Variants of a minibinder for a DUF4358 domain-containing protein

The target is a DUF4358 domain-containing protein from Oscillospiraceae.

Target sequence: MKKLCAFLAAAVVCASMTSCGNQKDLTVDVNAMAKDLAEKVTYQDQIAPIDGDMAGMVYDIPEGVDNAVIYMGSGATAEEASVFEAKDEETAKKMKTSAEEHIKKQRDAFESYIPEEVKKLDKAIVEQKGRYVAVCVTDDTENAKKVIDGYLK

Starting binder sequence: GEEEYERAIERLAEQVERVRERVGGKRPLLSREEVEEFFENPEVKRELMRLAEEGVPAREALERLFERLNLGNAILQVMAMRFYQELKAQ

In silico complex, binder last:
Amino acid sequence: MKKLCAFLAAAVVCASMTSCGNQKDLTVDVNAMAKDLAEKVTYQDQIAPIDGDMAGMVYDIPEGVDNAVIYMGSGATAEEASVFEAKDEETAKKMKTSAEEHIKKQRDAFESYIPEEVKKLDKAIVEQKGRYVAVCVTDDTENAKKVIDGYLK
Amino acid sequence: GEEEYERAIERLAEQVERVRERVGGKRPLLSREEVEEFFENPEVKRELMRLAEEGVPAREALERLFERLNLGNAILQVMAMRFYQELKAQ
Repeated sequence: MKKLCAFLAAAVVCASMTSCGNQKDLTVDVNAMAKDLAEKVTYQDQIAPIDGDMAGMVYDIPEGVDNAVIYMGSGATAEEASVFEAKDEETAKKMKTSAEEHIKKQRDAFESYIPEEVKKLDKAIVEQKGRYVAVCVTDDTENAKKVIDGYLK
Repeated sequence: GEEEYERAIERLAEQVERVRERVGGKRPLLSREEVEEFFENPEVKRELMRLAEEGVPAREALERLFERLNLGNAILQVMAMRFYQELKAQ
């Protein structure tokens, strides 16, 4: 049925591999996703969007990452909600590696300051789907995964 | 201005204290008092107020500040990023 319905418009797209929202056609409103991660997930800190020109100070962002939306806490926690859109899946893989390095740097910094925060960082969500990467540092990982799955499935 | 600067310090220091009380952190290095001491340092205050008045983009302002102060503490760097963004918005 889906294959046949898409056949009228998507006979040209017969390489589609799954139901609605296959990976090749995944398009995400990264601002909406990051805002939902910041608002629908519980944090102990106030997290807020940072200016886009500061994104490169927080993350090592590879060339080809077209959008970065970062919500960060005050610095009193390592809590954050960040979403990245790359031009392609290969670039998103590089962004995922950069995000893992970022989490490691945060872990090293907080280990000396607030050792309890290391527990959040050890369960940080760094998830790639297609050309998107999502990062969330929170104790509320169940709601974070729910929001991420709602956008990236 | 200076009134906005002092208000931003108070908001940040209060937020730090609330978070520490909730998460149970006992490290004294970034207590409320240490946050206040950092931002009340005359050189830090003068430079941040000058950069904000000039409208320097946040990245440029903070890279200059970190270099000038030889500030390598990652947590203080994050606090300064959020602080400067708030200061500019006032």

All structures and outcomes described here come from computer modelling, and none has been checked by experiment.

1. What does p.Gln15Tyr do in the binder's helix 1? It is predicted to be highly damaging relative to the starting design, our first reference. Gln15 hydrogen-bonds to target Asp45, whereas the variant has no dependable pose. A rigid aromatic ring may be unable to reproduce the geometry of the flexible amide.

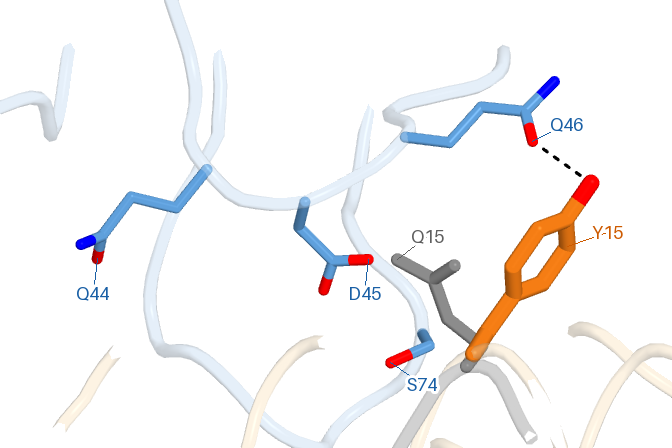
Close-up of p.Gln15Tyr near target Gln44, Asp45, Gln46 and Ser74, with the old side chain gray, the new one orange and target residues blue. Each close-up shows one of several predicted models, with close polar atoms joined by dashes; the discussion ignores those that don't recur across predictions.

2. How does p.Gln85Arg fare in helix 5? The modelled interaction gets much weaker. Gln85 hydrogen-bonds to the backbone of target Pro49 and Asp51 and rests against Ile50, Asp51 and Met54. The variant's placement is uncertain, but arginine is longer and cannot accept hydrogen bonds, so it plausibly fits this site poorly.

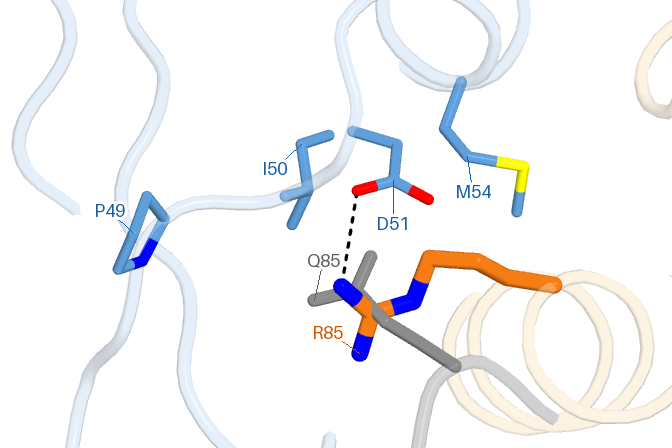
Position 85 with p.Gln85Arg, beside target Pro49, Ile50, Asp51 and Met54.

3. What follows from p.Leu12Asp in helix 1? It is computed to be strongly unfavorable. Leu12 only grazes target Ser74, which hardly explains so large an effect, and the variant cannot be placed reliably. Aspartate may destabilize the binder's own helix.

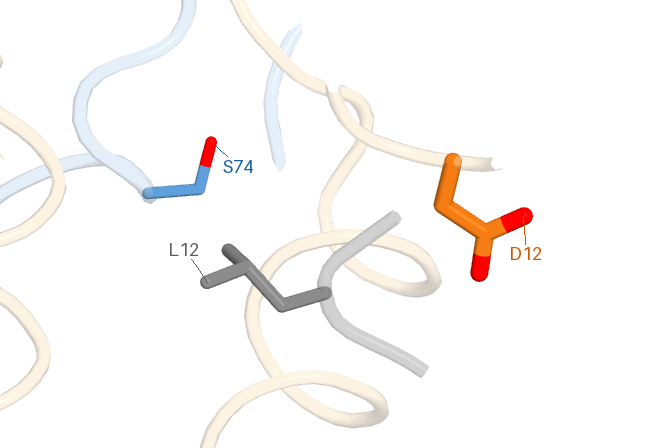
The p.Leu12Asp variant laid onto the reference pose, near target Ser74.

4. What is the effect of p.Leu62Tyr in helix 4? This mutation is predicted to be damaging. Leu62 lies against target Met57, a natural pairing of nonpolar side chains. The tyrosine variant's pose is unresolved; its larger, partly polar side chain may disturb that fit.

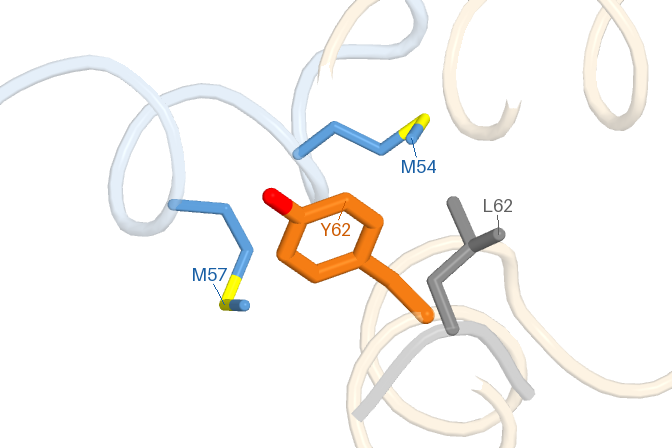
The p.Leu62Tyr site with target Met54 and Met57.

5. What happens with p.Arg82Asp in helix 5? The modelled interaction weakens sharply. Arg82 hydrogen-bonds to the backbone of target Met72 and Gly73 and contacts Gly73 and Ser74. No trustworthy pose emerges for aspartate, which is short and has no side-chain donor to offer backbone carbonyls.

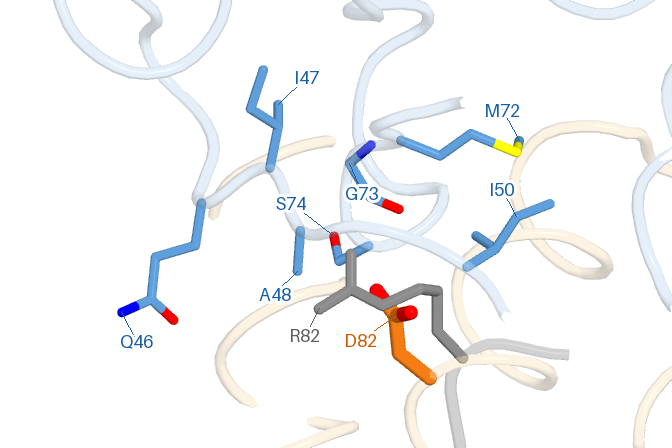
The p.Arg82Asp variant on the reference pose, with target Met72, Gly73 and Ser74.

6. How do p.Glu63Asp in helix 4 and p.Arg82Leu in helix 5 act together? The pair is computed to be very unfavorable, and its docking is uncertain. Glu63 scarcely meets target Met57, while leucine cannot replace Arg82's hydrogen bonds. That makes position 82 the likelier cause, although the effects are not separated.

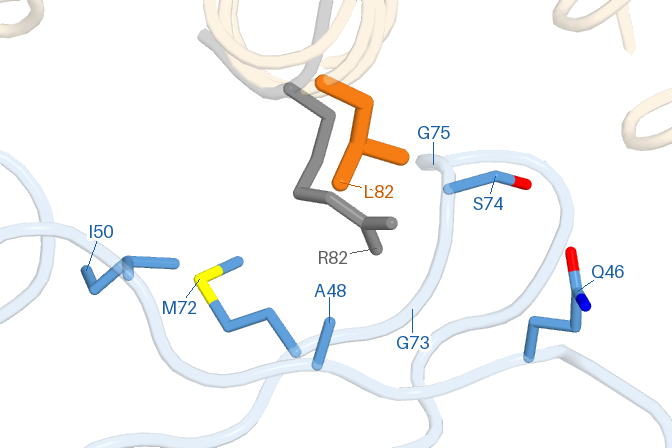
The p.Arg82Leu site overlaid on the reference pose, near target Met72, Gly73 and Ser74.

7. What about p.Gln85Asn in helix 5? The prediction is that it is severely damaging, with no reliable pose. Asparagine keeps the amide but is one carbon shorter, perhaps too short to reach the backbone of target Pro49 and Asp51. Together with the arginine variant, this suggests that length matters here.

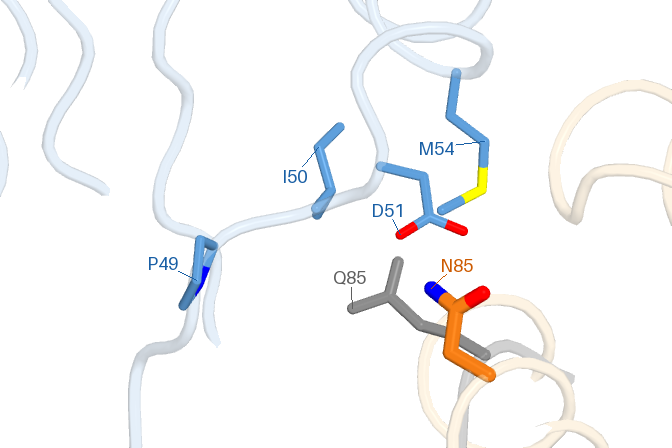
The p.Gln85Asn variant on the reference pose, beside target Pro49, Ile50, Asp51 and Met54.

8. What comes of combining p.Gln15His in helix 1 with p.Ile75Trp in helix 5? The modelled interaction becomes far weaker, and the arrangement is unclear. Histidine may miss Gln15's bond to target Asp45, and tryptophan may crowd the patch Ile75 occupies on target Ala109, Phe110 and Tyr113. Either could be responsible.

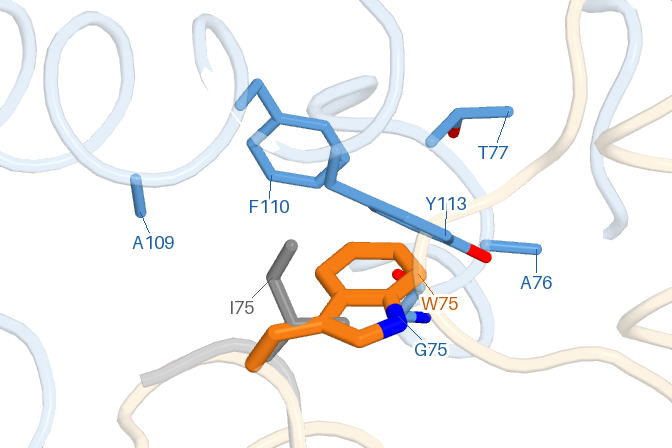
The p.Ile75Trp site overlaid on the reference pose, facing target Ala109, Phe110 and Tyr113.

9. How do p.Arg22His, p.Phe66Val and p.Ile75Glu fare, in helices 1, 4 and 5? The set is predicted to be highly damaging and gives no settled pose. It replaces Arg22's bond to the backbone of target Gln44, shrinks a side chain resting on target Met57, and puts charge at Ile75's hydrophobic patch. Each is a plausible cost.

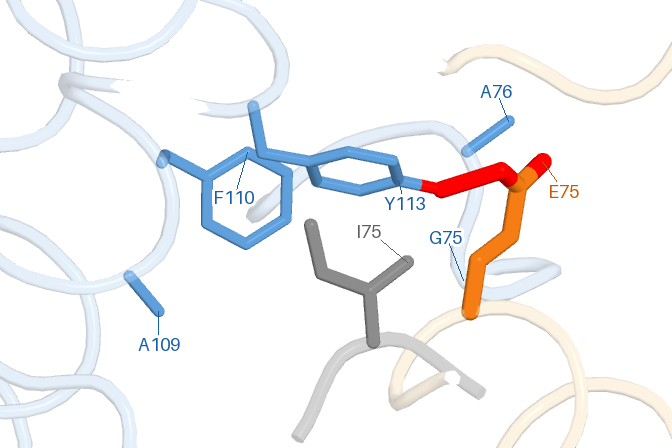
Close-up of p.Ile75Glu with target Ala109, Phe110 and Tyr113.

10. What do p.Ala58Met and p.Glu63Ser do in helix 4? Together they are computed to be strongly unfavorable, leaving the pose in doubt. Ala58 touches target Met54, and its backbone hydrogen-bonds to target Asp53. Methionine might obstruct this close approach, though serine at the marginal position 63 could also unsettle the helix.

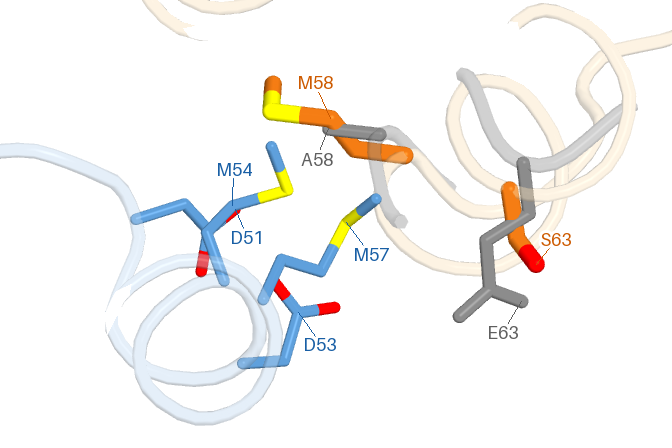
Mutations p.Ala58Met and p.Glu63Ser near target Asp51, Asp53, Met54 and Met57.

11. What results from p.Arg18Gln in helix 1, p.Pro57Tyr in a loop and p.Glu63Asp in helix 4? The modelled interaction gets weaker, without a well-defined pose. The original residues only brush target Gln46, Asp53 and Met57, respectively, so contacts do not explain the result. The starting design is still the reference.

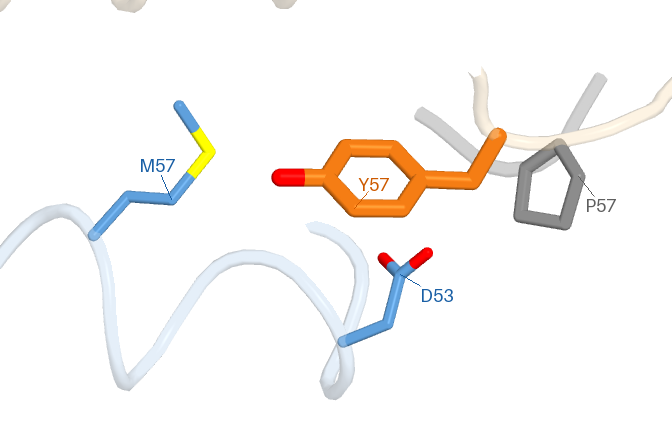
The p.Pro57Tyr site overlaid on the reference pose, with target Asp53 and Met57.

12. How do p.Val23Arg in helix 1 and p.Leu29Val in the following loop perform? They are predicted to be highly advantageous, and this variant becomes the reference. Val23 hardly reaches the target, whereas Arg23 contacts target Gln44 and Ile114 and forms a salt bridge with Glu116. Leu29 has no consistent partner, but Val29 nestles against target Ala76, Phe110, Tyr113 and Ile114. Binder Gln15 gains a bond to the backbone of target Gln46, while binder Arg82 loses its bonds to target Met72 and Gly73. Charge pairing and hydrophobic burial may both contribute.

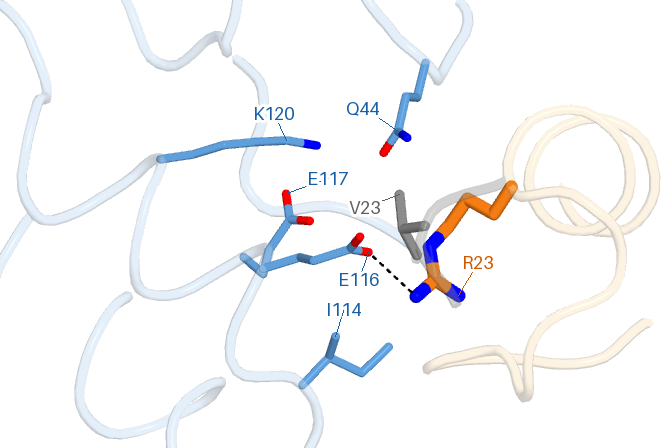
Close-up of p.Val23Arg with target Gln44, Ile114 and Glu116.

13. What is the result of p.Arg59Pro in helix 4 with p.Arg82Tyr in helix 5? This variant is computed to be very unfavorable. Pro59 still touches target Asp53 and Met57, and Tyr82 adds a bond to the backbone of target Gln46. However, binder residues 15, 19 and 23 each lose a contact, suggesting that helix 1 shifts. A new hydrogen bond need not improve the whole interface.

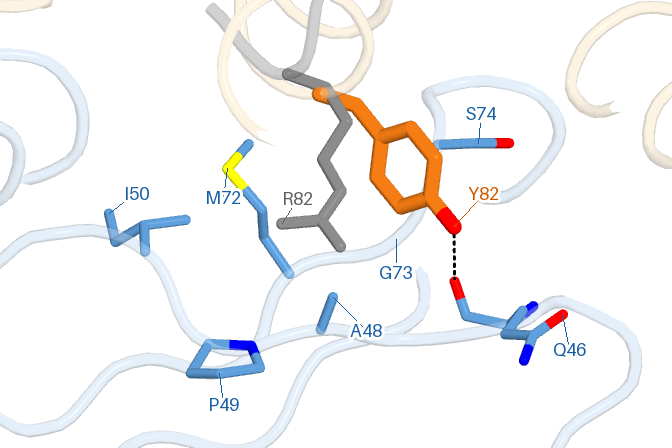
The p.Arg82Tyr site among target Gln46, Gly73 and Ser74.

14. What happens when p.Leu62Lys in helix 4 joins p.Met81Leu and p.Lys88Arg in helix 5? The modelled interaction weakens. Lys62 keeps leucine's contact with target Met57 but loses Met54, while Leu81 retains methionine's partners, target Met54, Met57 and Val58. Arg88 forms salt bridges with target Asp51 and Asp53, where lysine has no lasting contact. Charge beside the methionines may outweigh that gain, but no mutation is isolated.

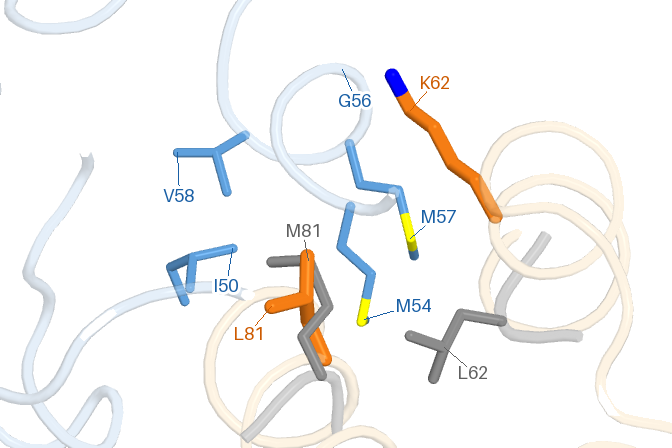
Mutations p.Met81Leu and p.Leu62Lys beside target Met54, Met57 and Val58.

15. How does p.Lys88Arg fare alongside p.Pro28Gly in a loop and p.Phe66Tyr in helix 4? The combination is predicted to be advantageous and is carried forward as the reference. Arg88 again bridges to target Asp51 and Asp53. Tyr66 preserves phenylalanine's contact with target Met57, and Gly28, like proline, only skims target Ile114. The salt bridges are an attractive explanation, but Arg88 also appears in the previous variant, so its company matters.

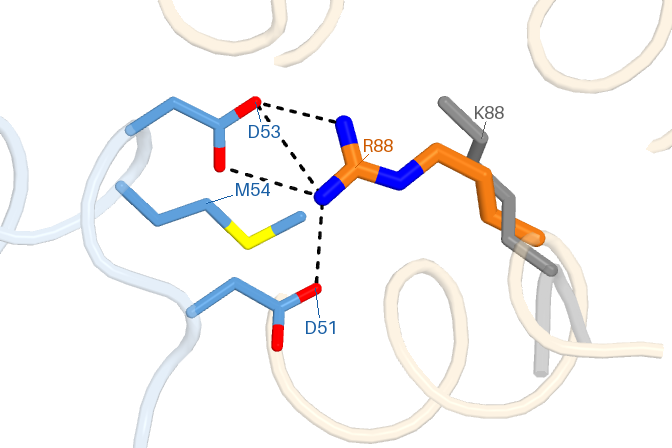
Close-up of p.Lys88Arg with target Asp51, Asp53 and Met54.

16. What does p.Ala74Pro do in helix 5? It is computed to be favorable, making this variant the reference. Ala74 barely reaches target Gln106 and Ala109, whereas Pro74 sits against target Lys105 and Ala109. Binder Gln77 also gains a bond to the backbone of target Met57. The ring probably adds nonpolar contact and may steady the local backbone.

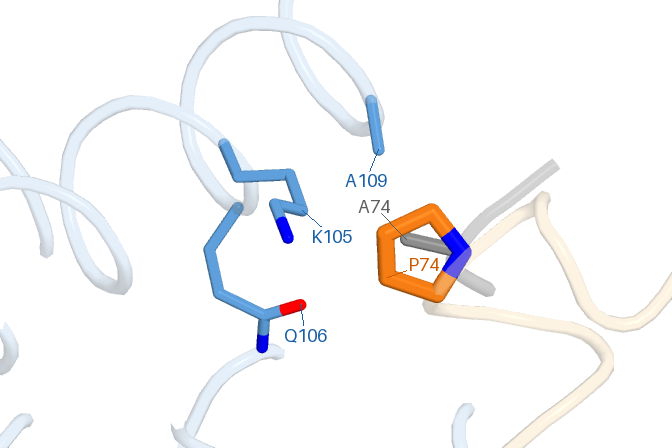
The p.Ala74Pro site with target Lys105, Gln106 and Ala109.

17. What changes with p.Lys26Arg in the loop after helix 1? It is predicted to be tolerated, with essentially no change, and the reference stays. Lys26 forms a salt bridge with target Glu116, while Arg26 has no persistent contact. The bridge may be dispensable because binder Arg23 also pairs with that glutamate.

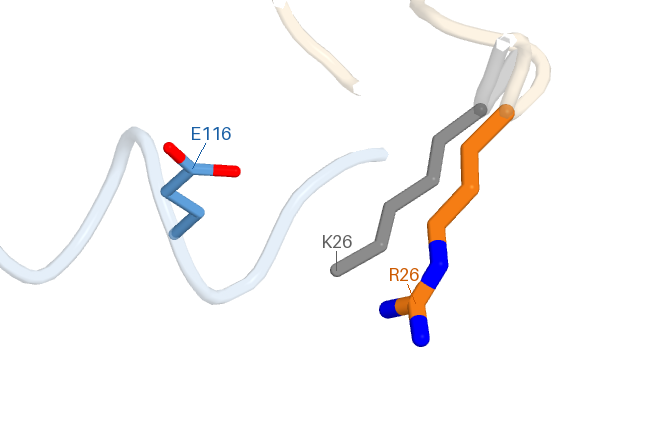
Close-up of p.Lys26Arg and target Glu116.

The best design overall is variant 16, carrying p.Val23Arg, p.Pro28Gly, p.Leu29Val, p.Phe66Tyr, p.Ala74Pro and p.Lys88Arg. Its modelled interaction is much stronger than the starting design's, and its interface is predicted with confidence.

Final binder sequence: GEEEYERAIERLAEQVERVRERRGGKRGVLSREEVEEFFENPEVKRELMRLAEEGVPAREALERLYERLNLGNPILQVMAMRFYQELRAQ

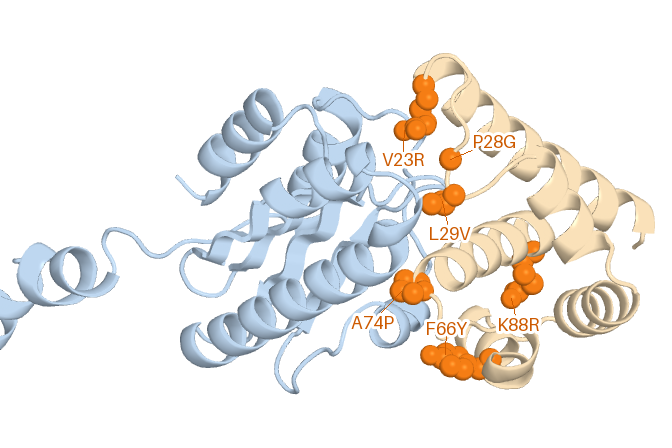
The whole final complex, with the target pale blue, the binder pale orange and side chains that differ from the start as orange spheres.

What does this target want from a binder? The predictions favor compact nonpolar side chains, binder Val29, Pro74 and Ile75, over the surface around target Ala109, Phe110, Tyr113 and Ile114. They also favor binder Ala58, Leu62 and Met81 against the patch formed by target Met54, Met57 and Val58.

Among polar contacts, they favor glutamine at binder positions 15 and 85, reaching target Asp45 and the Pro49 and Asp51 backbone. Binder Arg82 bonds to the backbone of target Ala48, Met72 and Gly73 in the final model, and binder Arg23 pairs with target Glu116. Binder Arg88 is less certain, as its salt bridges do not persist in that model.

The predictions argue against replacing binder Gln15, Arg82 or Gln85, putting aspartate at position 12, or putting tyrosine at 62. More tentatively, since the evidence comes from combined mutations, they discourage bulk at 58 and 75 and charge at 62 and 75.